# Mutations in a minibinder against a Legionella immunoglobulin-like domain protein

The target was a Legionella protein with a bacterial immunoglobulin-like domain.

Target sequence: MKKRIPGIFGFGLILLSALGNAGTQPKFSIINTVRPPALIAPGDIVGAQYLVTNNTLITRELTLVPLTGVQQITAGPNACQNPFVLAHGQSCFLNLVFNSNFANGVHNGPEICKTVAGGGNVPSQFLCSQPSRTDLLNITVQ

Starting binder sequence: DSLAEEFMAEMRELRREFEKKIEEYEEGKISEEQLEAIIMDIFSDMIEMAAVFLELIAEEQQQ

Folding the sequences together gives this model.
């Protein structure tokens, strides 16, 4: 049998400034499952939890982009490690602690990226996802 | 240029994944429909990476 690779799927497909190529689903969904308090006192330490899912059809090694004052906890049931590997449709729980002794707040992220080729837990600049705007970390220290 | 080198390394990794999925299709491990979906997913990655790369180059030139 002659197995032919369809020509329309070669590297020659070029889409300039891919208008409307934003899918309705991010490559890695990051959904808030435990919401931290929005206002905390200096010295407080609070937790947050997200469910991270690989929506792509390719198994990915992923890592958290560092945020000042935010620490990932790798203990717990189905906890995301650092880095962590998810097959298509697999999920893990990203367990986070914000420590107000190290930052005056956090108002973005958590950002999850594919690891760089051969880089371990170094996030790539190119294949990243964040939660929806309403699910971003948003903690003010007063 | 380390930004261009990082971009090319990531593109080579996607190319390897593309070739791997072609092999899986040829071995009968995935269907033609599955292959088409996976290839479109890979092309989506390539488009996104190119857009980010151009953004980062533009930022460097503004400094």
């Amino acid at each position: 049998m002659k197995k032919r690779i369809p020509g329309i799927f070669g590297f020659g497909l070029i889409l300039l400034s891919a208008l409307g190529n934003a899918g309705t689903q991010p490559k890695f969904s990051i959904i808030n499952t435990v919401r931290p308090p929005a206002l905390i006192a200096p010295g407080d330490i609070v937790g947050a939890q997200y469910l991270v899912t690989n929506n792509t059809l390719i198994t990915r090694e992923l890592t958290l982009v560092p945020l000042t004052g935010v620490q990932q906890i790798t203990a717990g049931p189905n906890a995301c490690q650092n880095p962590f590997v998810l097959a298509h449709g697999q999920s893990c729980f990203l367990n986070l602690v914000f420590n107000s002794n190290f930052a005056n707040g956090v108002h973005n992220g958590p950002e999850i990226c594919k690891t760089v080729a051969g880089g371990g837990n170094v996030p790539s600049q190119f294949l990243c996802s964040q939660p929806s705007r309403t699910d971003l970390l948003n903690i003010t220290v007063q | 240029d380390s930004l261009a080198e990082e971009f090319m390394a990531e593109m080579r990794e996607l190319r390897r994944e593309f070739e791997k999925k072609i092999e899986e299709y040829e071995e009968g491990k995935i269907s033609e429909e599955q292959l088409e979906a996976i290839i479109m997913d890979i092309f989506s990655d390539m488009i996104e990476m190119a857009a980010v790369f151009l953004e980062l180059i533009a930022e460097e030139q503004q400094q």

All structures and binding effects described here were computed, and none was measured.

## E36A

The predicted binding verdict for E36A in the binder was steady. E36, on helix 2, had no consistent contact with the target. The variant could not be placed with confidence, so the alanine's contacts were unknown. The starting sequence remained the working design.

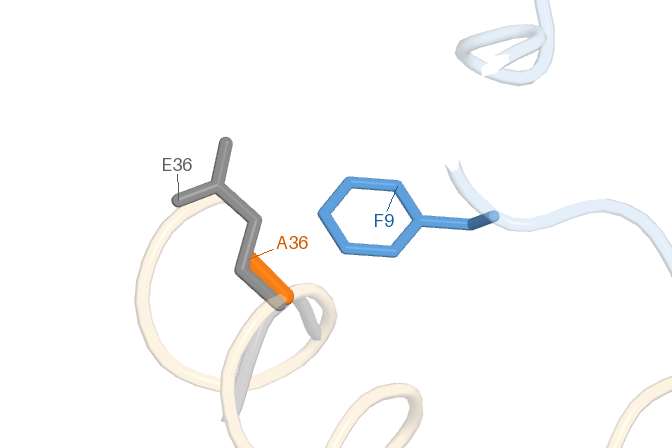
E36A overlaid on the earlier pose near target F9, with the old side chain gray, the new one orange and the target residue blue. Throughout, dashed lines are the polar contacts of just the one model drawn; some don't hold up in repeat predictions, and the text doesn't count them.

## F53Y

The F53Y variant was assessed, and the computed effect was inconsequential. F53, on helix 2, rested against target F126, and tyrosine did the same. Either aromatic ring seemed to serve, and the mutation was not kept.

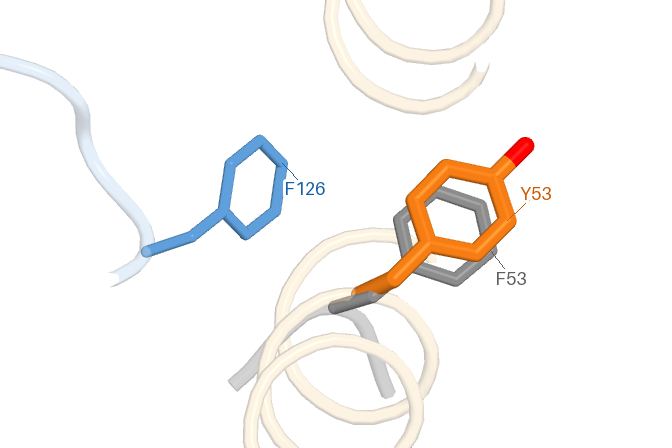
F53Y beside target F126.

## E10D

The binder was altered by E10D, and its predicted grip stayed about as it was. Like glutamate, aspartate at this helix 1 position formed a salt bridge with target K114, hydrogen-bonded to the A117 backbone and lay against F126. It added a hydrogen bond to target S124, while binder I42 lost contact with target I58. The shorter acid apparently did the same job, and E10 was retained.

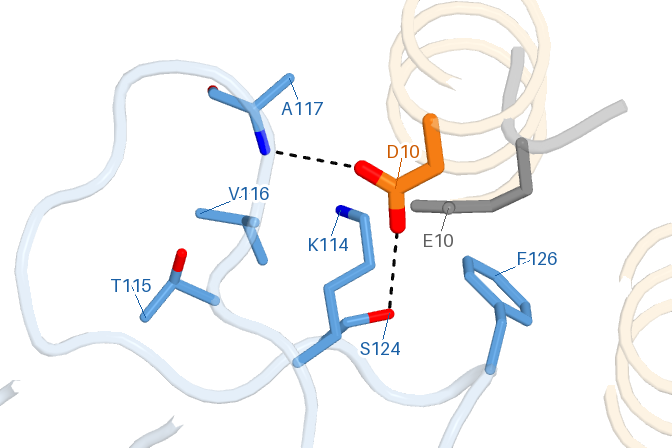
E10D among target K114, A117, S124 and F126.

## S44R

For S44R, modelled binding was on a par with the working design. S44, on helix 2, had hydrogen-bonded to target K27. No reliable pose emerged with arginine, so contacts could not explain the result. Serine stayed.

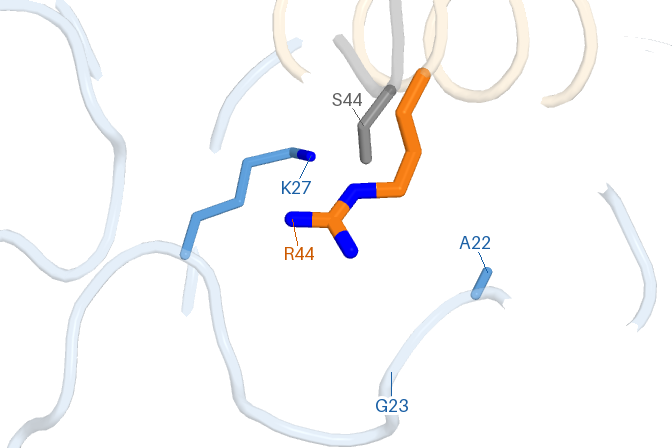
S44R with target A22, G23 and K27.

## S44Y

With S44Y in the binder, predicted binding held steady. Tyrosine was far bulkier than the serine that had bonded to target K27, but the variant's placement was too uncertain to say what the ring did. The working design was unchanged.

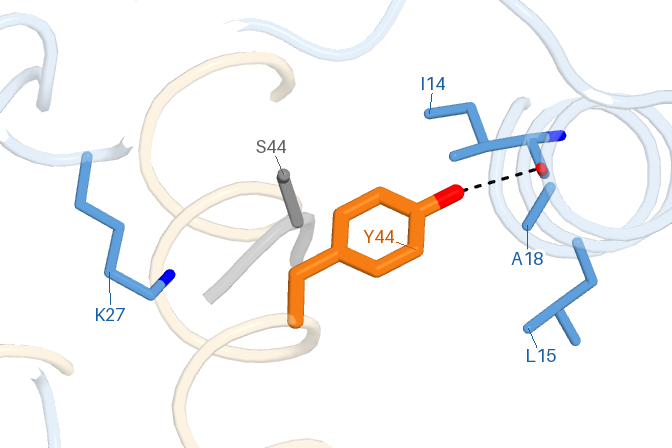
S44Y with target I14, L15, A18 and K27.

## E26Q

Assessment of E26Q returned a neutral prediction. E26, on helix 1, only grazed target K3, and glutamine made no lasting contact. Binder D41 also stopped resting against target L57, at no evident cost. The charge at position 26 seemed to matter little, and the mutation was left out.

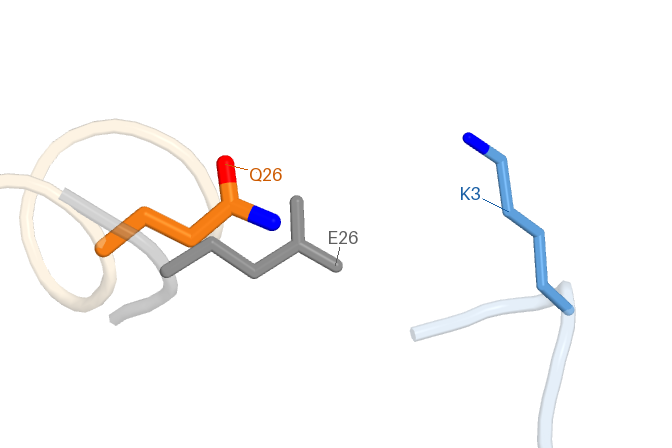
E26Q near target K3.

## M49I

M49I was introduced into the binder and left its expected hold much the same. Methionine and isoleucine both sat against target F126 and L127 from helix 2, suggesting that this hydrophobic patch accepted either a flexible or a branched nonpolar side chain. M49 was retained.

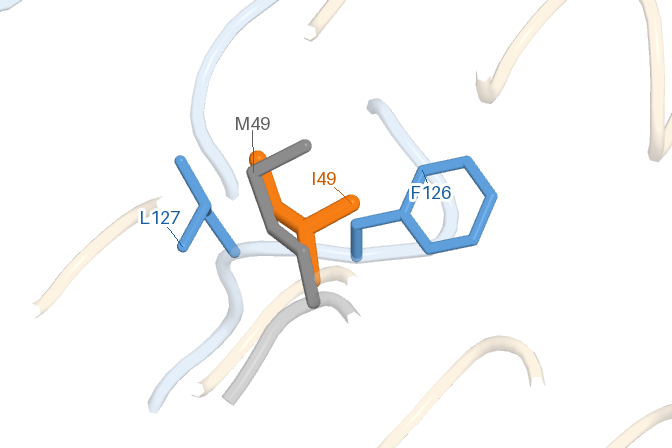
M49I beside target F126 and L127.

## D41E

Binding was computed for D41E, and the result was a gain over the working design. D41, on helix 2, had lain against target T56 and L57 and hydrogen-bonded to the L57 backbone. Glutamate preserved these contacts and added a salt bridge with target R60, probably because its extra methylene brought the carboxylate within reach. Binder S44 lost its hydrogen bond to target K27. D41E was carried forward.

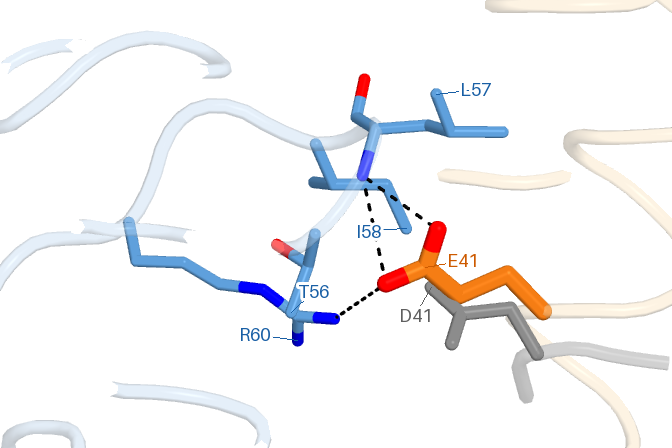
D41E with target T56, L57, I58 and R60.

## E48Q

The verdict on E48Q was a large improvement in predicted binding. E48, on helix 2, had rested against target K27 and formed a salt bridge with it. Glutamine gave up the charge pairing but stayed against K27 and also met target L127.

The pose shifted as well. Binder S44 regained its hydrogen bond to target K27, and binder E10 settled against target S124, hydrogen-bonding there instead of to the A117 backbone. Binder E6 lost its bond to the backbone of target Q125, and binder E17 left target I58. A neutral amide may have suited a spot beside a leucine and near the binder's own acidic D45, though its effect could not be separated from the shift. E48Q joined D41E in the working design.

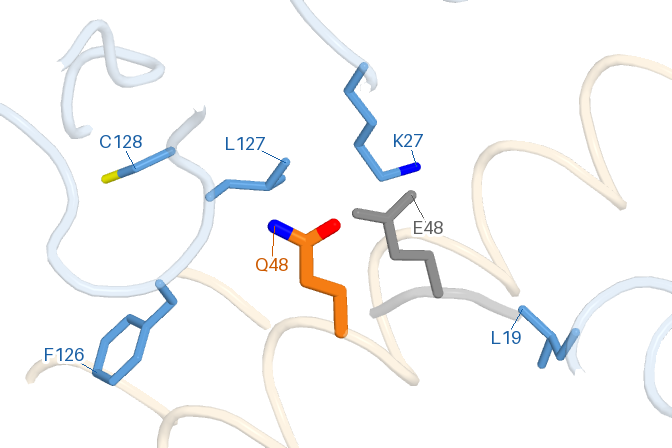
E48Q with target K27, F126, L127 and C128.

## K21R

The K21R variant was evaluated and predicted to be beneficial. K21, on helix 1, had no persistent target contact, and arginine only brushed target L57 and I58. The pose moved again: binder E10 recovered its hydrogen bond to the target A117 backbone while easing off S124, binder E17 returned to target I58, and binder L56 met target Q125. The gain may have owed more to this reseating than to the arginine's light contacts. K21R was added to the working design.

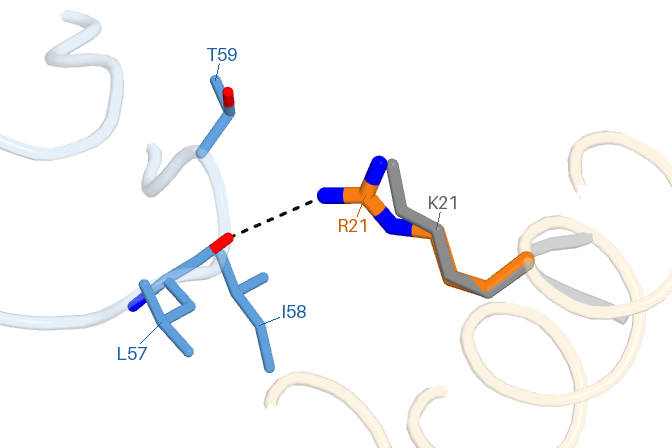
K21R near target L57, I58 and T59, with the old binder overlaid on the new pose.

## I38A

The binder was changed by I38A, and its modelled grip loosened greatly. In the working design I38, on helix 2, made only glancing contact with target L57, as did alanine. However, binder E41 lost its hydrogen bond to the L57 backbone. Isoleucine may have helped seat that region, but its direct contacts did not explain so large a loss. The mutation was dropped.

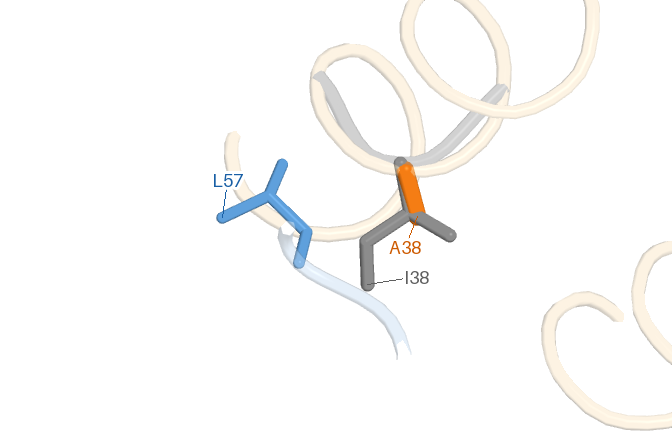
I38A near target L57, with the old binder superposed on the new pose.

## I38W

For I38W, computed binding showed a loss relative to the working design. Tryptophan pressed against target L57 and I58, where isoleucine had merely skimmed L57, so the amount of contact did not account for the outcome. With both a smaller and a larger residue faring worse, the position appeared to prefer intermediate bulk. I38 stayed.

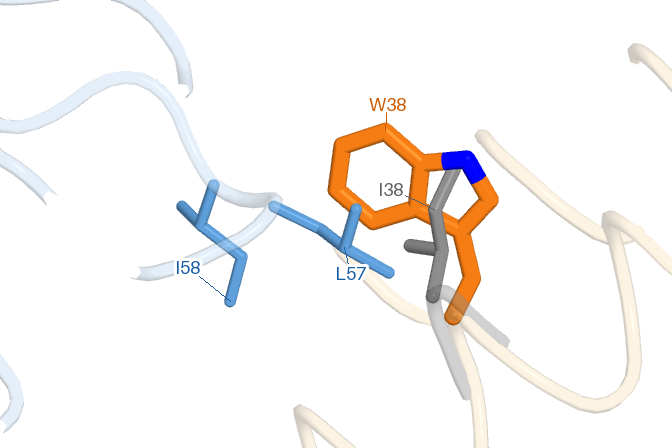
I38W beside target L57 and I58.

## F7L

The binding prediction for F7L was essentially unchanged. Leucine lay against target F126 from helix 1, as phenylalanine had, which suggested that nonpolar surface was enough here without an aromatic ring. F7 was retained.

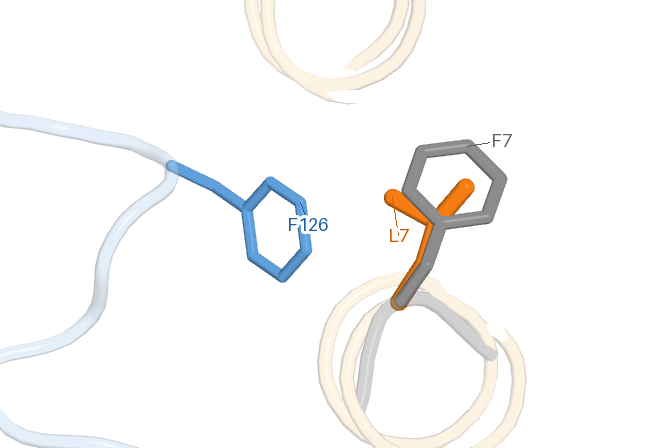
F7L beside target F126, with the old binder overlaid on the new pose.

## E13F

On evaluation, E13F was predicted to be strongly detrimental. E13, on helix 1, had formed a salt bridge with target K114 and touched A117. Phenylalanine leaned on K114 but could not pair with its charge, a likely source of the loss.

Elsewhere, binder E6 gained a hydrogen bond to the target Q125 backbone, and binder E10 traded close contact with target F126 for K114. Binder E41 lost its bond to the target L57 backbone, and binder Q48 came away from target L127. The mutation was discarded.

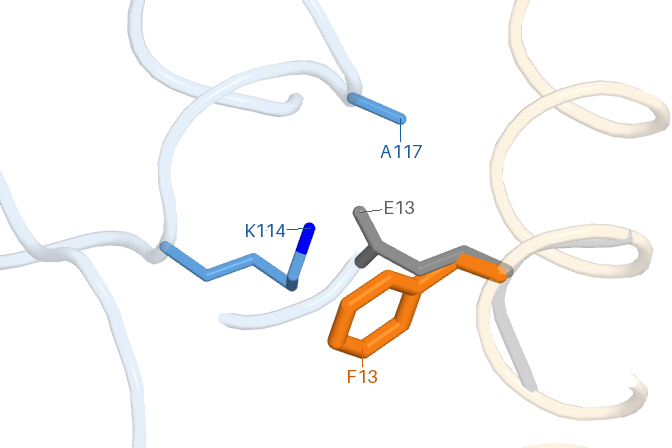
E13F with target K114 and A117, with the old binder superposed on the new pose.

## A37L

A37L was made in the binder, and the expected grip remained about the same. Alanine and leucine alike scarcely reached target L57 from helix 2, so the added bulk apparently found nothing useful to cover. The working design kept A37.

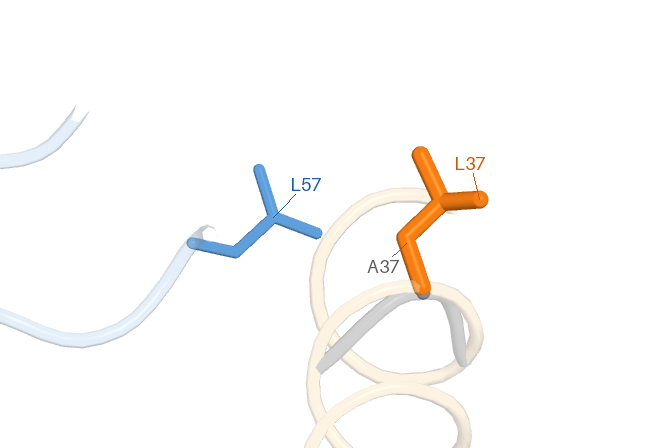
A37L near target L57, with the old binder overlaid on the new pose.

## E41F

Binding was modelled for E41F, and the result was a large loss against the working design. By this stage E41 formed salt bridges with target K27 and R60, lay along T56, L57 and I58, and hydrogen-bonded to the L57 backbone. The variant had no trustworthy pose, so its contacts were unknown, but removing an acid from between basic residues was a plausible cause. E41 was retained.

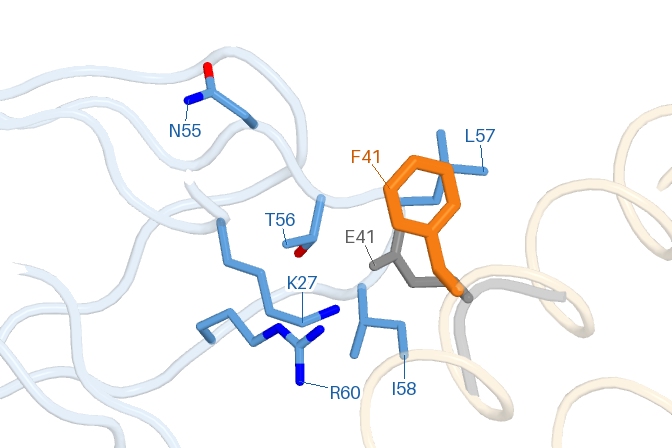
E41F overlaid on the earlier pose, among target K27, T56, L57, I58 and R60.

## Q48N

With Q48N in the binder, predicted binding worsened sharply. Glutamine had rested against target K27 and L127, whereas asparagine hardly reached K27 and missed L127. Binder E41 also lost its hydrogen bond to the target L57 backbone. Since both residues carried an amide, the missing length was the probable cause. Q48 stayed.

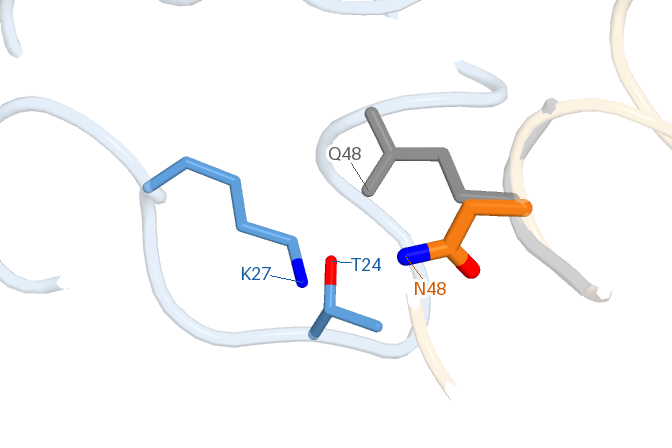
Q48N near target T24 and K27, with the old binder superposed on the new pose.

## E41S

The E41S variant was assessed, and the computed verdict was detrimental. Serine still touched target L57 and hydrogen-bonded to its backbone, but lacked glutamate's salt bridges with K27 and R60 and its contacts with T56 and I58. New contacts from binder M40 to target S17 and from binder I42 to target I58 evidently did not compensate. Taken with aspartate and phenylalanine, serine suggested that this position needed both charge and reach. The mutation was not kept.

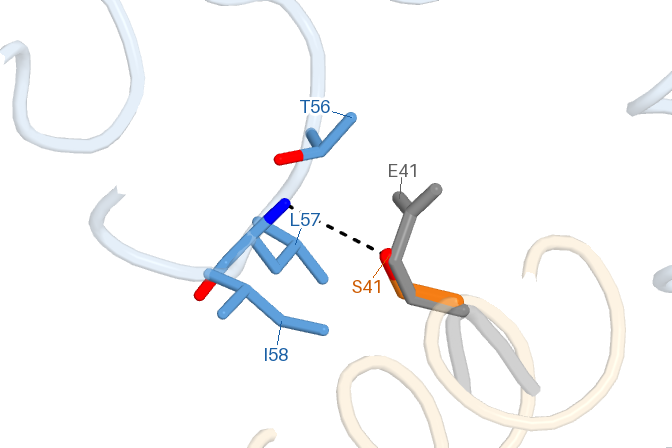
E41S with target T56, L57 and I58, with the old binder overlaid on the new pose.

## The final design

The best design carried K21R, D41E and E48Q. It was predicted to bind far better than the starting design, and its interface was modelled with confidence.

Final binder sequence: DSLAEEFMAEMRELRREFEKRIEEYEEGKISEEQLEAIIMEIFSDMIQMAAVFLELIAEEQQQ

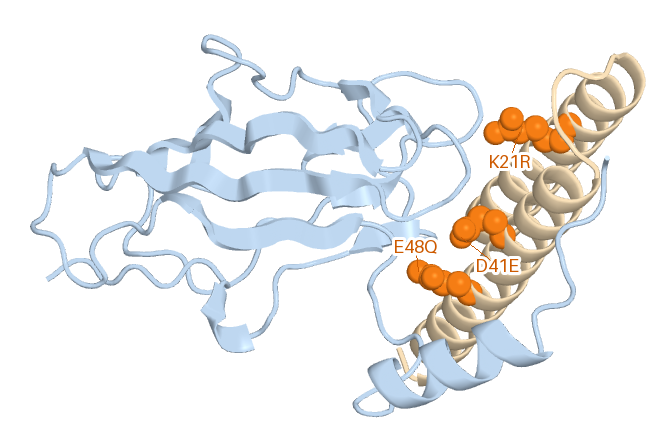
The whole final complex, with the target pale blue, the binder pale orange and the K21R, D41E and E48Q side chains as orange spheres.

## What the target wanted from a binder

The predictions favored acids facing the target's basic residues. On helix 1, binder E10 and E13 paired with target K114. Aspartate served about equally at position 10, but phenylalanine at 13 was very costly. On helix 2, binder E41 and D45 paired with target K27 and R60, although D45 was never varied. Position 41 also held the target's T56 to I58 loop, and glutamate did better there than aspartate, serine or phenylalanine.

Charge pairing was not favored everywhere. Binder position 48, against target K27 and L127, did best with the long, neutral glutamine. At the margin near target L57 and I58, the predictions preferred arginine to lysine at binder position 21 and the medium-sized isoleucine at 38, even though both made little direct contact.

The nonpolar part of the modelled interface centered on target F126, surrounded by binder L3, F7, M49, V52 and F53, with M49 also covering target L127. Conservative swaps at 7, 49 and 53 were tolerated without benefit, as were the mutations tried at 26, 36, 37 and 44, though poses at 36 and 44 were uncertain. Overall, the predictions favored keeping this hydrophobic cluster alongside the acidic groups, and disfavored removing the acid at 13 or 41, shortening or negatively charging the side chain at 48, and making position 38 much smaller or larger.